# A helical minibinder against a HicB family antitoxin

The surface this binder covers combines a helix, a neighbouring strand and several loops. Small and nonpolar side chains fill its middle, with acidic residues toward one end and basic residues toward the other. It belongs to the target, a HicB family antitoxin from a bacterial toxin-antitoxin system.

Target sequence: MDKYPISIKWSDEDGGYIAIIPGIRGLSAFGESPDEALHELKTAAYAYFQSLKKAGRRLPAFEKMTPFSGQLRLRMPKGLHAELSQTAENEGVSLNTYLISLLVREHTKKEMSRKVKRFERMSAVSDKPVKSY

The binder has 66 residues and meets this surface with two helices.

Starting design: SIRERQRRRRRRIIEFYSNAQQLIRDIGEEAGDDEAVREELDYLEDAFERQYRRRMRRFEELAEAE

Here is the predicted structure of the unmutated complex.
Amino acid sequence: MDKYPISIKWSDEDGGYIAIIPGIRGLSAFGESPDEALHELKTAAYAYFQSLKKAGRRLPAFEKMTPFSGQLRLRMPKGLHAELSQTAENEGVSLNTYLISLLVREHTKKEMSRKVKRFERMSAVSDKPVKSY
Amino acid sequence: SIRERQRRRRRRIIEFYSNAQQLIRDIGEEAGDDEAVREELDYLEDAFERQYRRRMRRFEELAEAE
Repeated sequence: MDKYPISIKWSDEDGGYIAIIPGIRGLSAFGESPDEALHELKTAAYAYFQSLKKAGRRLPAFEKMTPFSGQLRLRMPKGLHAELSQTAENEGVSLNTYLISLLVREHTKKEMSRKVKRFERMSAVSDKPVKSY
Repeated sequence: SIRERQRRRRRRIIEFYSNAQQLIRDIGEEAGDDEAVREELDYLEDAFERQYRRRMRRFEELAEAE
């Protein structure tokens, strides 16, 4: 068995257990029991790792796997939760997807602002931000 | 509301499949027409498709109970 970390958690929204390998986005499995979710995850992970090997790609190193799962729990005022949920619904996306879009936009804006300020210090160039990804 | 909860559940299943398909595309784009890689990607896609169908069926069961 590979020595990758595995997270298995109950999901009210899915009505069952979700198993993931933190750090590999998209590699998850569902089961009505923890054992079933784990079994399904192992099946998919084996196929994924075999695909990488045959494509000549390096398998993720378990010693270098980040402890960051990409998952976190947010608590917020009820009014804000309602507003964000309503906006997400109006845009036809999940609350999670809407929140990610806000986070990415603001984080990218701050990174671009830092790059522009460094560039301006080194040269006398316009302080308009450079377009980013 | 019950309708809002059901919409969120359905979107999460769709997001799962979208993310899973991205794993397959990422490898397939680099591997091109390599038959051995394609064979493994077909197996992986089958595994993800079974997971998608199972999660959608579970969603339908929960929606009927509500």

All structures and outcomes here are computed, and none has been tested in the laboratory. Each mutant is compared with the template, meaning the best design so far, and edits always refer to binder residues.

## The acidic patch and the target helix

With p.Arg55Met + p.Arg58His, computed binding goes down sharply. In the template, both helix 2 arginines lie against target Phe30, with Arg55 forming a salt bridge to target Asp14 and Arg58 a hydrogen bond to the backbone of target Gly15. The mutant cannot be placed reliably. Losing positive charge beside an acidic loop is a plausible cause, but neither edit can be blamed alone.

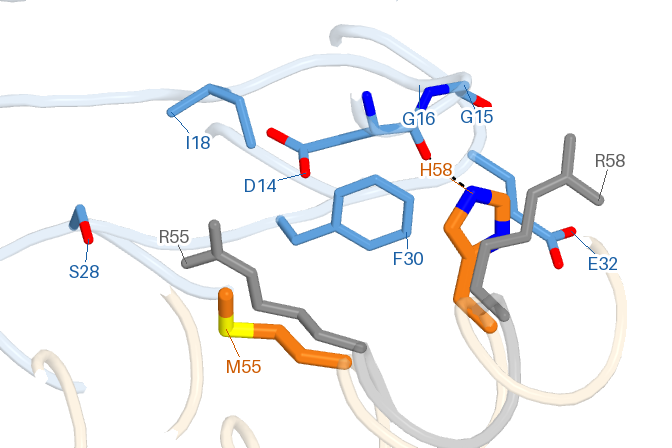
The p.Arg55Met + p.Arg58His edits, with old side chains in gray, new ones in orange, and target residues including Asp14, Gly15 and Phe30 in blue. Here and below, any dashes link polar atoms that lie close in one sampled model; some don't hold up in repeat predictions, and the text doesn't count them.

The p.Glu40Tyr mutant is predicted to bind far more weakly. Binder Glu40, on helix 2, rests against target Gln50, Ser51 and Lys54 and pairs with the lysine's charge. Tyrosine cannot form that salt bridge, which may matter in this template, although the mutant's position is too uncertain to tell.

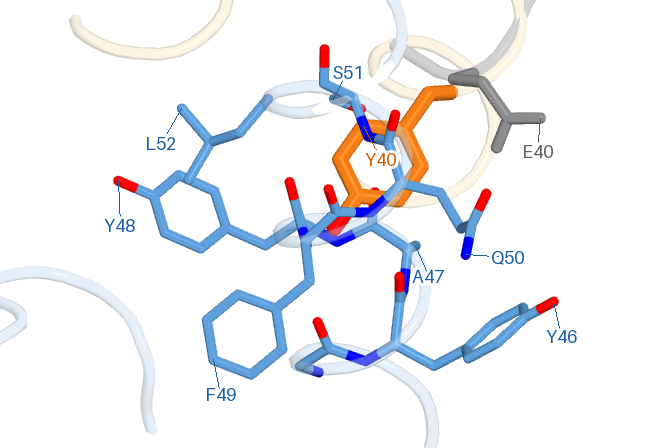
The p.Glu40Tyr mutant overlaid on the template's pose, near target Ala47, Gln50 and Ser51.

For p.Ala20Ser + p.Val37Ala, the predicted effect is negative. Binder Ala20 on helix 1 only grazes target Gly26, while Val37 on helix 2 sits against target Lys54 and Ala55. No dependable arrangement emerges for the mutant. Either added polarity at position 20 or lost nonpolar bulk at 37 could be responsible.

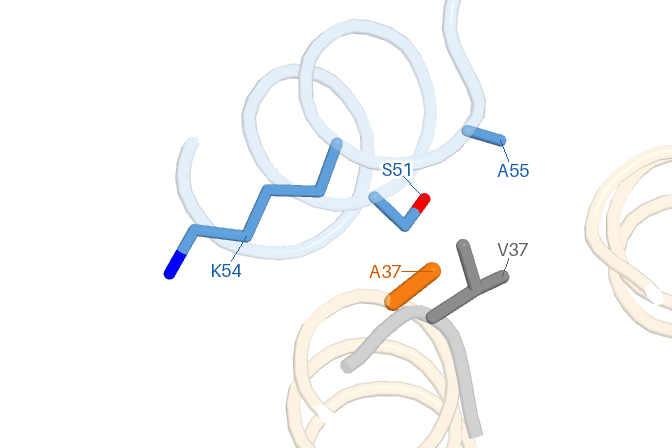
The p.Val37Ala edit beside target Ser51, Lys54 and Ala55.

With p.Tyr43Gln, predicted affinity increases, and this mutant becomes the template. The helix 2 tyrosine leans on target Ala47, which glutamine hardly reaches. Elsewhere, binder Arg8 gains a salt bridge to target Glu13, and binder Arg55 loses its bridge to target Asp14. A flexible polar side chain may suit this edge better than a ring, but the local contacts do not explain the gain.

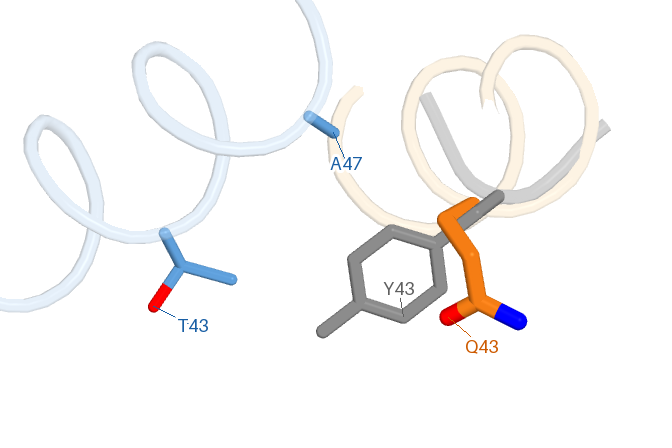
The p.Tyr43Gln edit with target Thr43 and Ala47.

## Target Arg57 and the charged rim

The p.Glu30Ser mutant is predicted to bind far more tightly and is carried forward. On helix 1, a salt bridge to target Arg57 becomes a hydrogen bond. Farther away, binder Arg50 gains a bridge to target Glu40, and binder Arg12 trades its bridge to target Glu13 for a backbone hydrogen bond to target Ser132. Binder Asn19 loses its hydrogen bond to target Arg25. Since binder Asp26 already pairs with target Arg57, a second acid one turn away may add more repulsion than attraction.

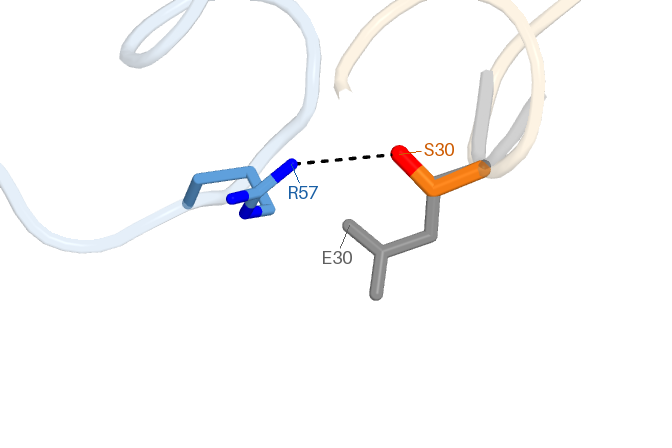
The p.Glu30Ser edit at target Arg57, with the old binder overlaid on the new pose.

With p.Ser30Asp, predicted affinity decreases steeply. Aspartate replaces the hydrogen bond to target Arg57 with a salt bridge, but binder Asp26 loses its own bridge to that arginine, and distant contacts rearrange. Both acids at position 30 thus fare worse than serine, suggesting that a neutral neighbour suits the existing charge pair best.

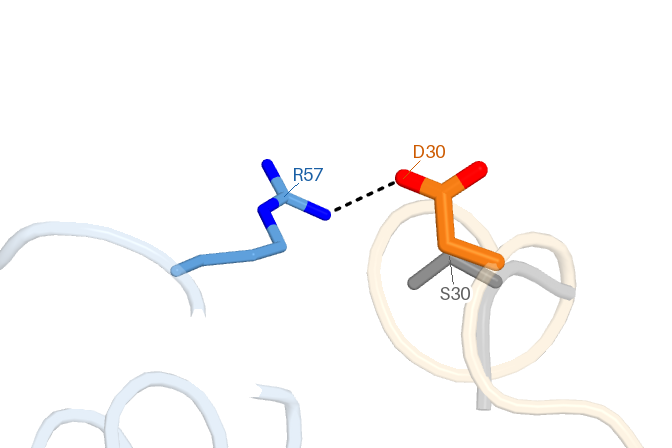
The p.Ser30Asp edit facing target Arg57.

The p.Arg54Tyr edit is expected to hurt. Binder Arg54, on helix 2, lies against target Phe30 and forms a salt bridge with target Glu32. Tyrosine still touches both and makes hydrogen bonds to target Glu32 and Glu36. These acids probably favor a positive partner over a neutral hydroxyl group.

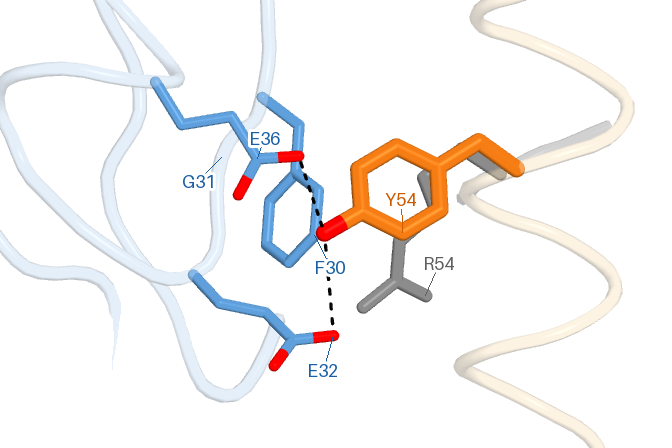
The p.Arg54Tyr edit among target Phe30, Glu32 and Glu36.

For p.Arg8Leu + p.Ala36Gln, computed binding goes down a long way. On helix 1, Arg8's salt bridge to target Glu13 disappears, and leucine finds no lasting partner. Position 36 on helix 2 only brushes target Lys54 before and after. Among other shifts, binder Arg54 loses its bridge to target Glu32. The missing charge is a likely contributor, though the edits are not tested separately.

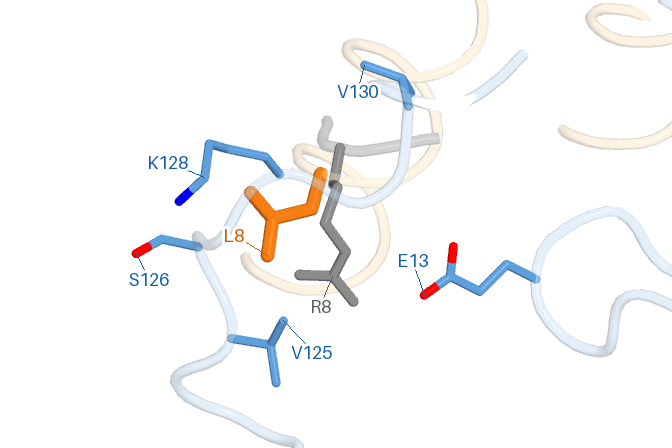
The p.Arg8Leu edit near target Glu13, Val125 and Lys128.

## The nonpolar centre and its flanking loops

The p.Ile27Val edit has a strongly negative predicted effect. Either side chain at this helix 1 position contacts target Tyr48, Ser51 and Leu52, but with valine the binder shifts, and its Leu23 loses contact with target Ile24 and Gly26. Isoleucine's extra carbon may set the spacing between the proteins, so keeping the same neighbours need not mean keeping the same fit.

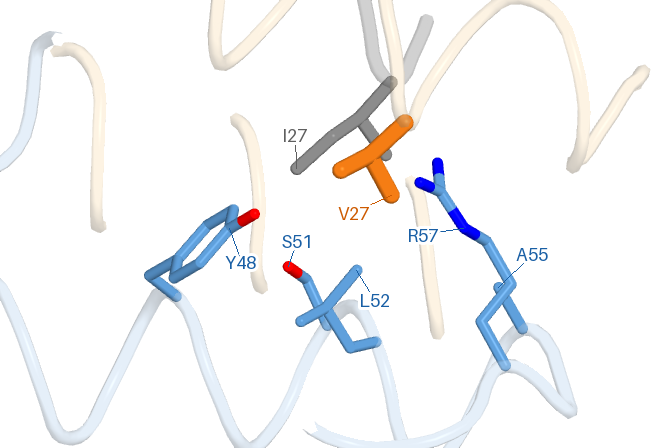
The p.Ile27Val edit against target Tyr48, Ser51 and Leu52.

With p.Leu62Val, the design is predicted to bind much more weakly. Binder Leu62, near the end of helix 2, merely skims target Glu13, Asp14 and Gly15, yet the mutant has no well-defined placement. Such light contacts do not explain the loss. Valine's poorer tendency to form helices is one possibility.

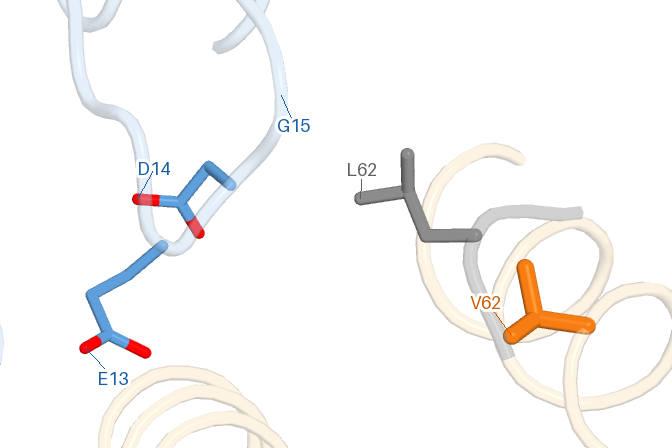
The p.Leu62Val mutant overlaid on the template's pose, beside target Glu13, Asp14 and Gly15.

The pair p.Arg9Val + p.Asn19Met is expected to hurt considerably. On helix 1 of the template, Arg9 lies along target Glu13 and Asn19 against target Arg25. The mutant's contacts cannot be read with confidence. Valine removes a positive charge near the acidic loop and may weaken the helix, but methionine's share is unknown.

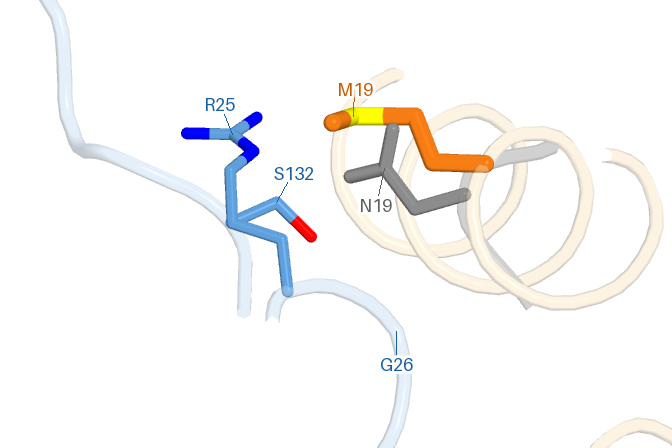
The p.Asn19Met edit overlaid on the template's pose, near target Arg25, Gly26 and Ser132.

## Along the target helix and strand

With p.Asn19Leu + p.Glu40Tyr, computed binding goes up, and both edits enter the template. Binder Leu19 only grazes target Arg25 and Gly26, where asparagine rested on the arginine. Binder Tyr40 keeps glutamate's contacts with target Gln50, Ser51 and Lys54 without the salt bridge, and binder Ala36 now settles against that lysine.

A ring can cover the nonpolar stem of a lysine, yet p.Glu40Tyr alone has a strongly negative predicted effect in the starting design. Its value therefore seems to depend on Leu19, on the inherited Gln43 and Ser30, or on some combination.

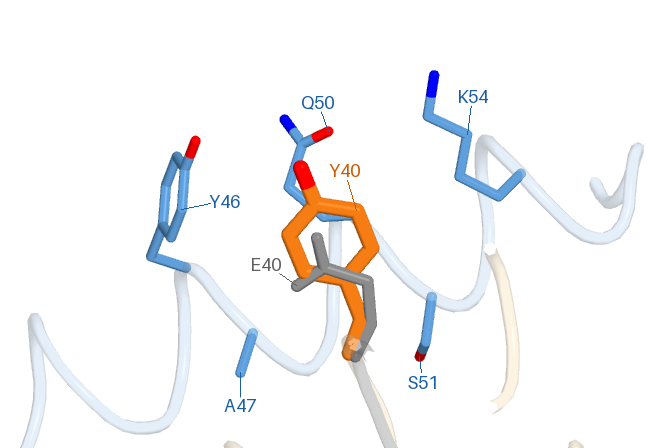
The p.Glu40Tyr edit alongside target Gln50, Ser51 and Lys54.

After p.Tyr40Phe, predicted affinity is essentially unchanged, and the template keeps tyrosine. Both rings lie against target Gln50, Ser51 and Lys54, which suggests that the hydroxyl group contributes little.

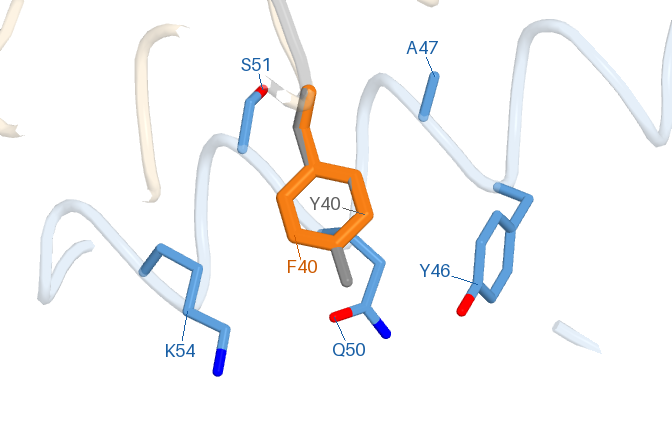
The p.Tyr40Phe edit with target Gln50, Ser51 and Lys54.

The p.Val37Trp + p.Gln51Met mutant is predicted to bind far more weakly. In the template, Val37 fits against target Lys54 and Ala55, while Gln51, farther along helix 2, touches target Ala29 and hydrogen-bonds to the backbone of target Phe30. The mutant finds no convincing position. Tryptophan may be too bulky, and methionine cannot reproduce the amide's hydrogen bond, so either could contribute.

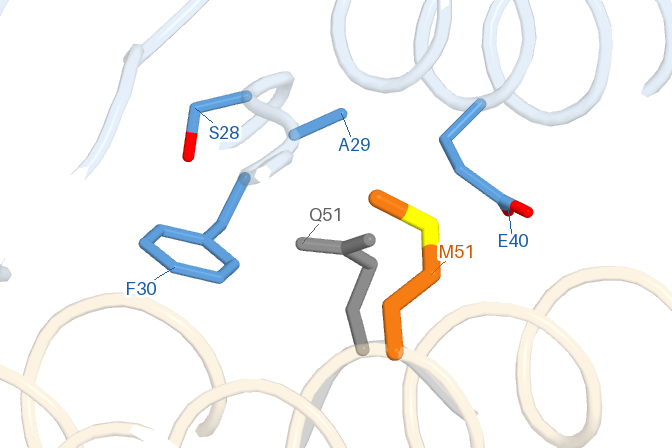
The p.Gln51Met edit overlaid on the template's pose, by target Ala29, Phe30 and Glu40.

For p.Leu44Tyr + p.Gln51Met, predicted affinity decreases greatly. Binder Leu44, in the middle of helix 2, nestles among target Ala44, Ala47 and Tyr48. The mutant's placement is uncertain, but tyrosine could crowd that shallow site while methionine again gives up the backbone hydrogen bond. Methionine 51 is never tested alone, so its role remains open.

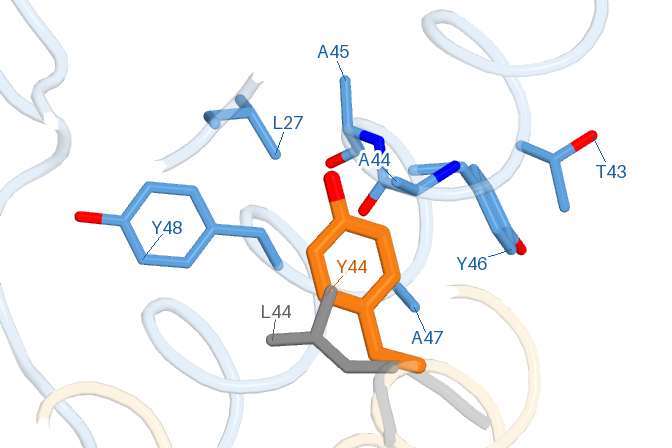
The p.Leu44Tyr edit overlaid on the template's pose, among target Ala44, Ala47 and Tyr48.

The predicted effect of p.Ala63Glu is about neutral, and the edit is not kept. Neither side chain holds a steady contact with the target from this end of helix 2, which probably explains why the added charge is tolerated.

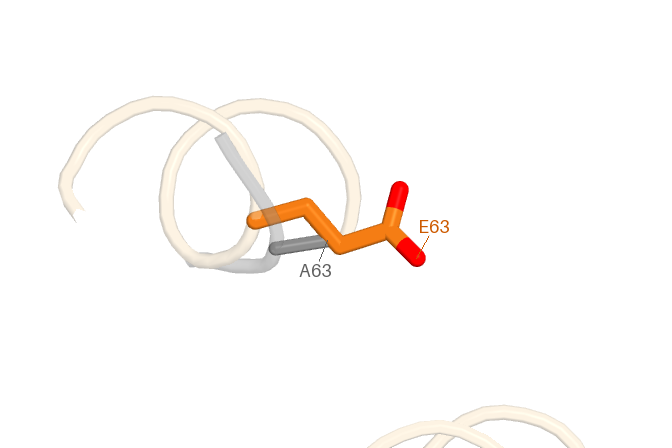
The p.Ala63Glu edit, with no target residue near enough to draw.

With p.Arg50Asn, computed binding stays about level, so the template retains arginine. Its salt bridge from helix 2 to target Glu40 gives way to a glancing contact, and binder Ser30 loses its hydrogen bond to target Arg57. Meanwhile, binder Arg9 gains a hydrogen bond to the backbone of target Asp12, and binder Ala31 meets target Ala55. The lost interactions may be minor or offset by the new ones.

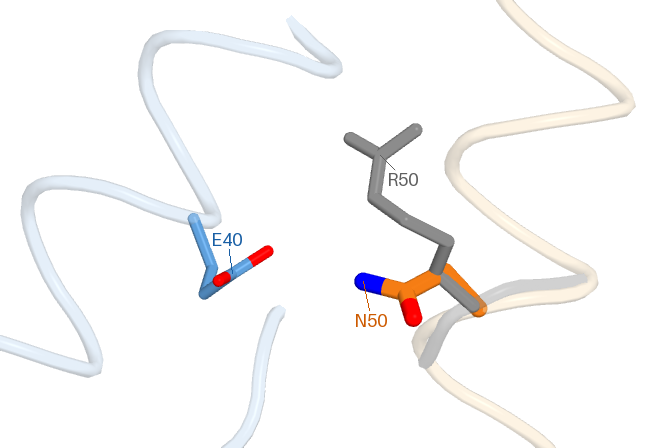
The p.Arg50Asn edit at target Glu40, with the old binder overlaid on the new pose.

Together, p.Leu44Phe + p.Arg55Asn are expected to hurt badly. Binder Leu44 occupies the site formed by target Ala44, Ala47 and Tyr48, while binder Arg55 lies on target Phe30 and hydrogen-bonds to the backbone and side chain of target Ser28. No trustworthy complex emerges for the mutant. Phenylalanine may be too large, asparagine too short, or both.

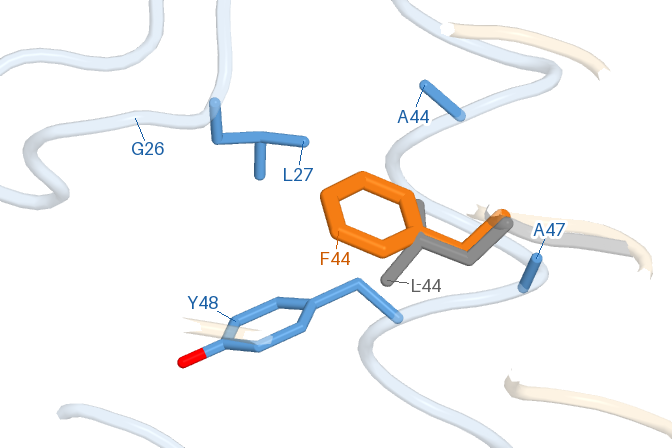
The p.Leu44Phe edit near target Leu27, Ala44, Ala47 and Tyr48.

With p.Leu23Tyr + p.Val37Leu, computed binding goes down sharply. On helix 1, Leu23 contacts target Gly26, Leu27 and Tyr48. Tyrosine gains a hydrogen bond to the backbone of target Arg25 but loses target Leu27. Binder Leu37 keeps valine's contacts and adds target Ser51. The new interactions may not repay a poorer nonpolar fit, though the two edits cannot be separated.

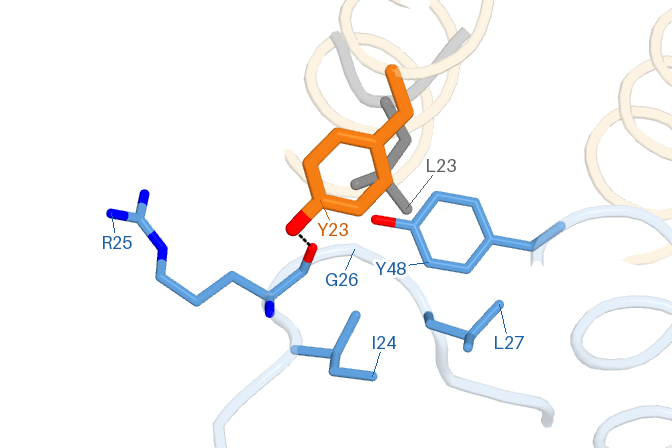
The p.Leu23Tyr edit among target Arg25, Gly26, Leu27 and Tyr48.

## The interface as a whole

The best design carries p.Asn19Leu + p.Glu30Ser + p.Glu40Tyr + p.Tyr43Gln. It is predicted to bind far more tightly than the starting design, and its interface is modelled with confidence.

Final design: SIRERQRRRRRRIIEFYSLAQQLIRDIGESAGDDEAVREYLDQLEDAFERQYRRRMRRFEELAEAE

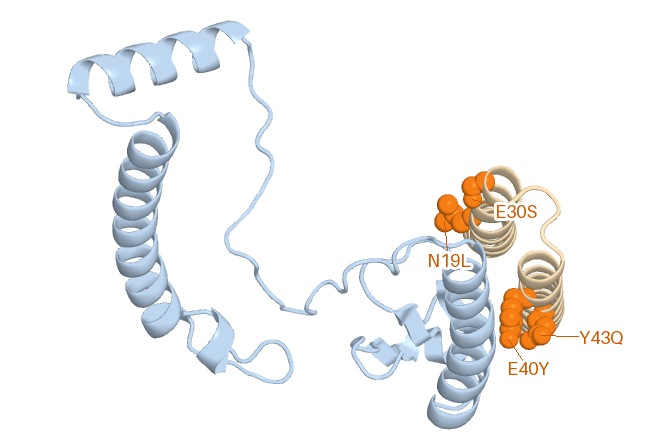
The final complex, with the target in pale blue, the binder in pale orange and side chains that differ from the start as orange spheres.

In the centre, the predictions favor aliphatic side chains of closely matched size: binder Leu23, Ile27 and Leu44 around target Tyr48, and binder Val37 beside target Lys54 and Ala55. Shortening Ile27 is disfavored on its own. Rings at binder positions 23 and 44, and size changes at 37, also look risky, although that evidence comes from paired edits.

Toward the acidic end, the predictions favor keeping binder Arg8, Arg9 and Arg12 near target Glu13 and Asp14, and binder Arg54, Arg55 and Arg58 around target Phe30 and its neighbouring acids. Of these, only Arg54 is tested alone. Binder Gln51 supplies a hydrogen bond to the target strand's backbone. Binder positions 50 and 63 tolerate the substitutions tried, whereas valine at 62 is best avoided.

Toward the basic end, the predictions favor small, neutral serine at binder position 30, leaving Asp26 to pair with target Arg57 without a second acid beside it. Along the target helix, they favor glutamine over tyrosine at binder position 43, and accept either tyrosine or phenylalanine at 40 in a binder that also carries Leu19, Ser30 and Gln43.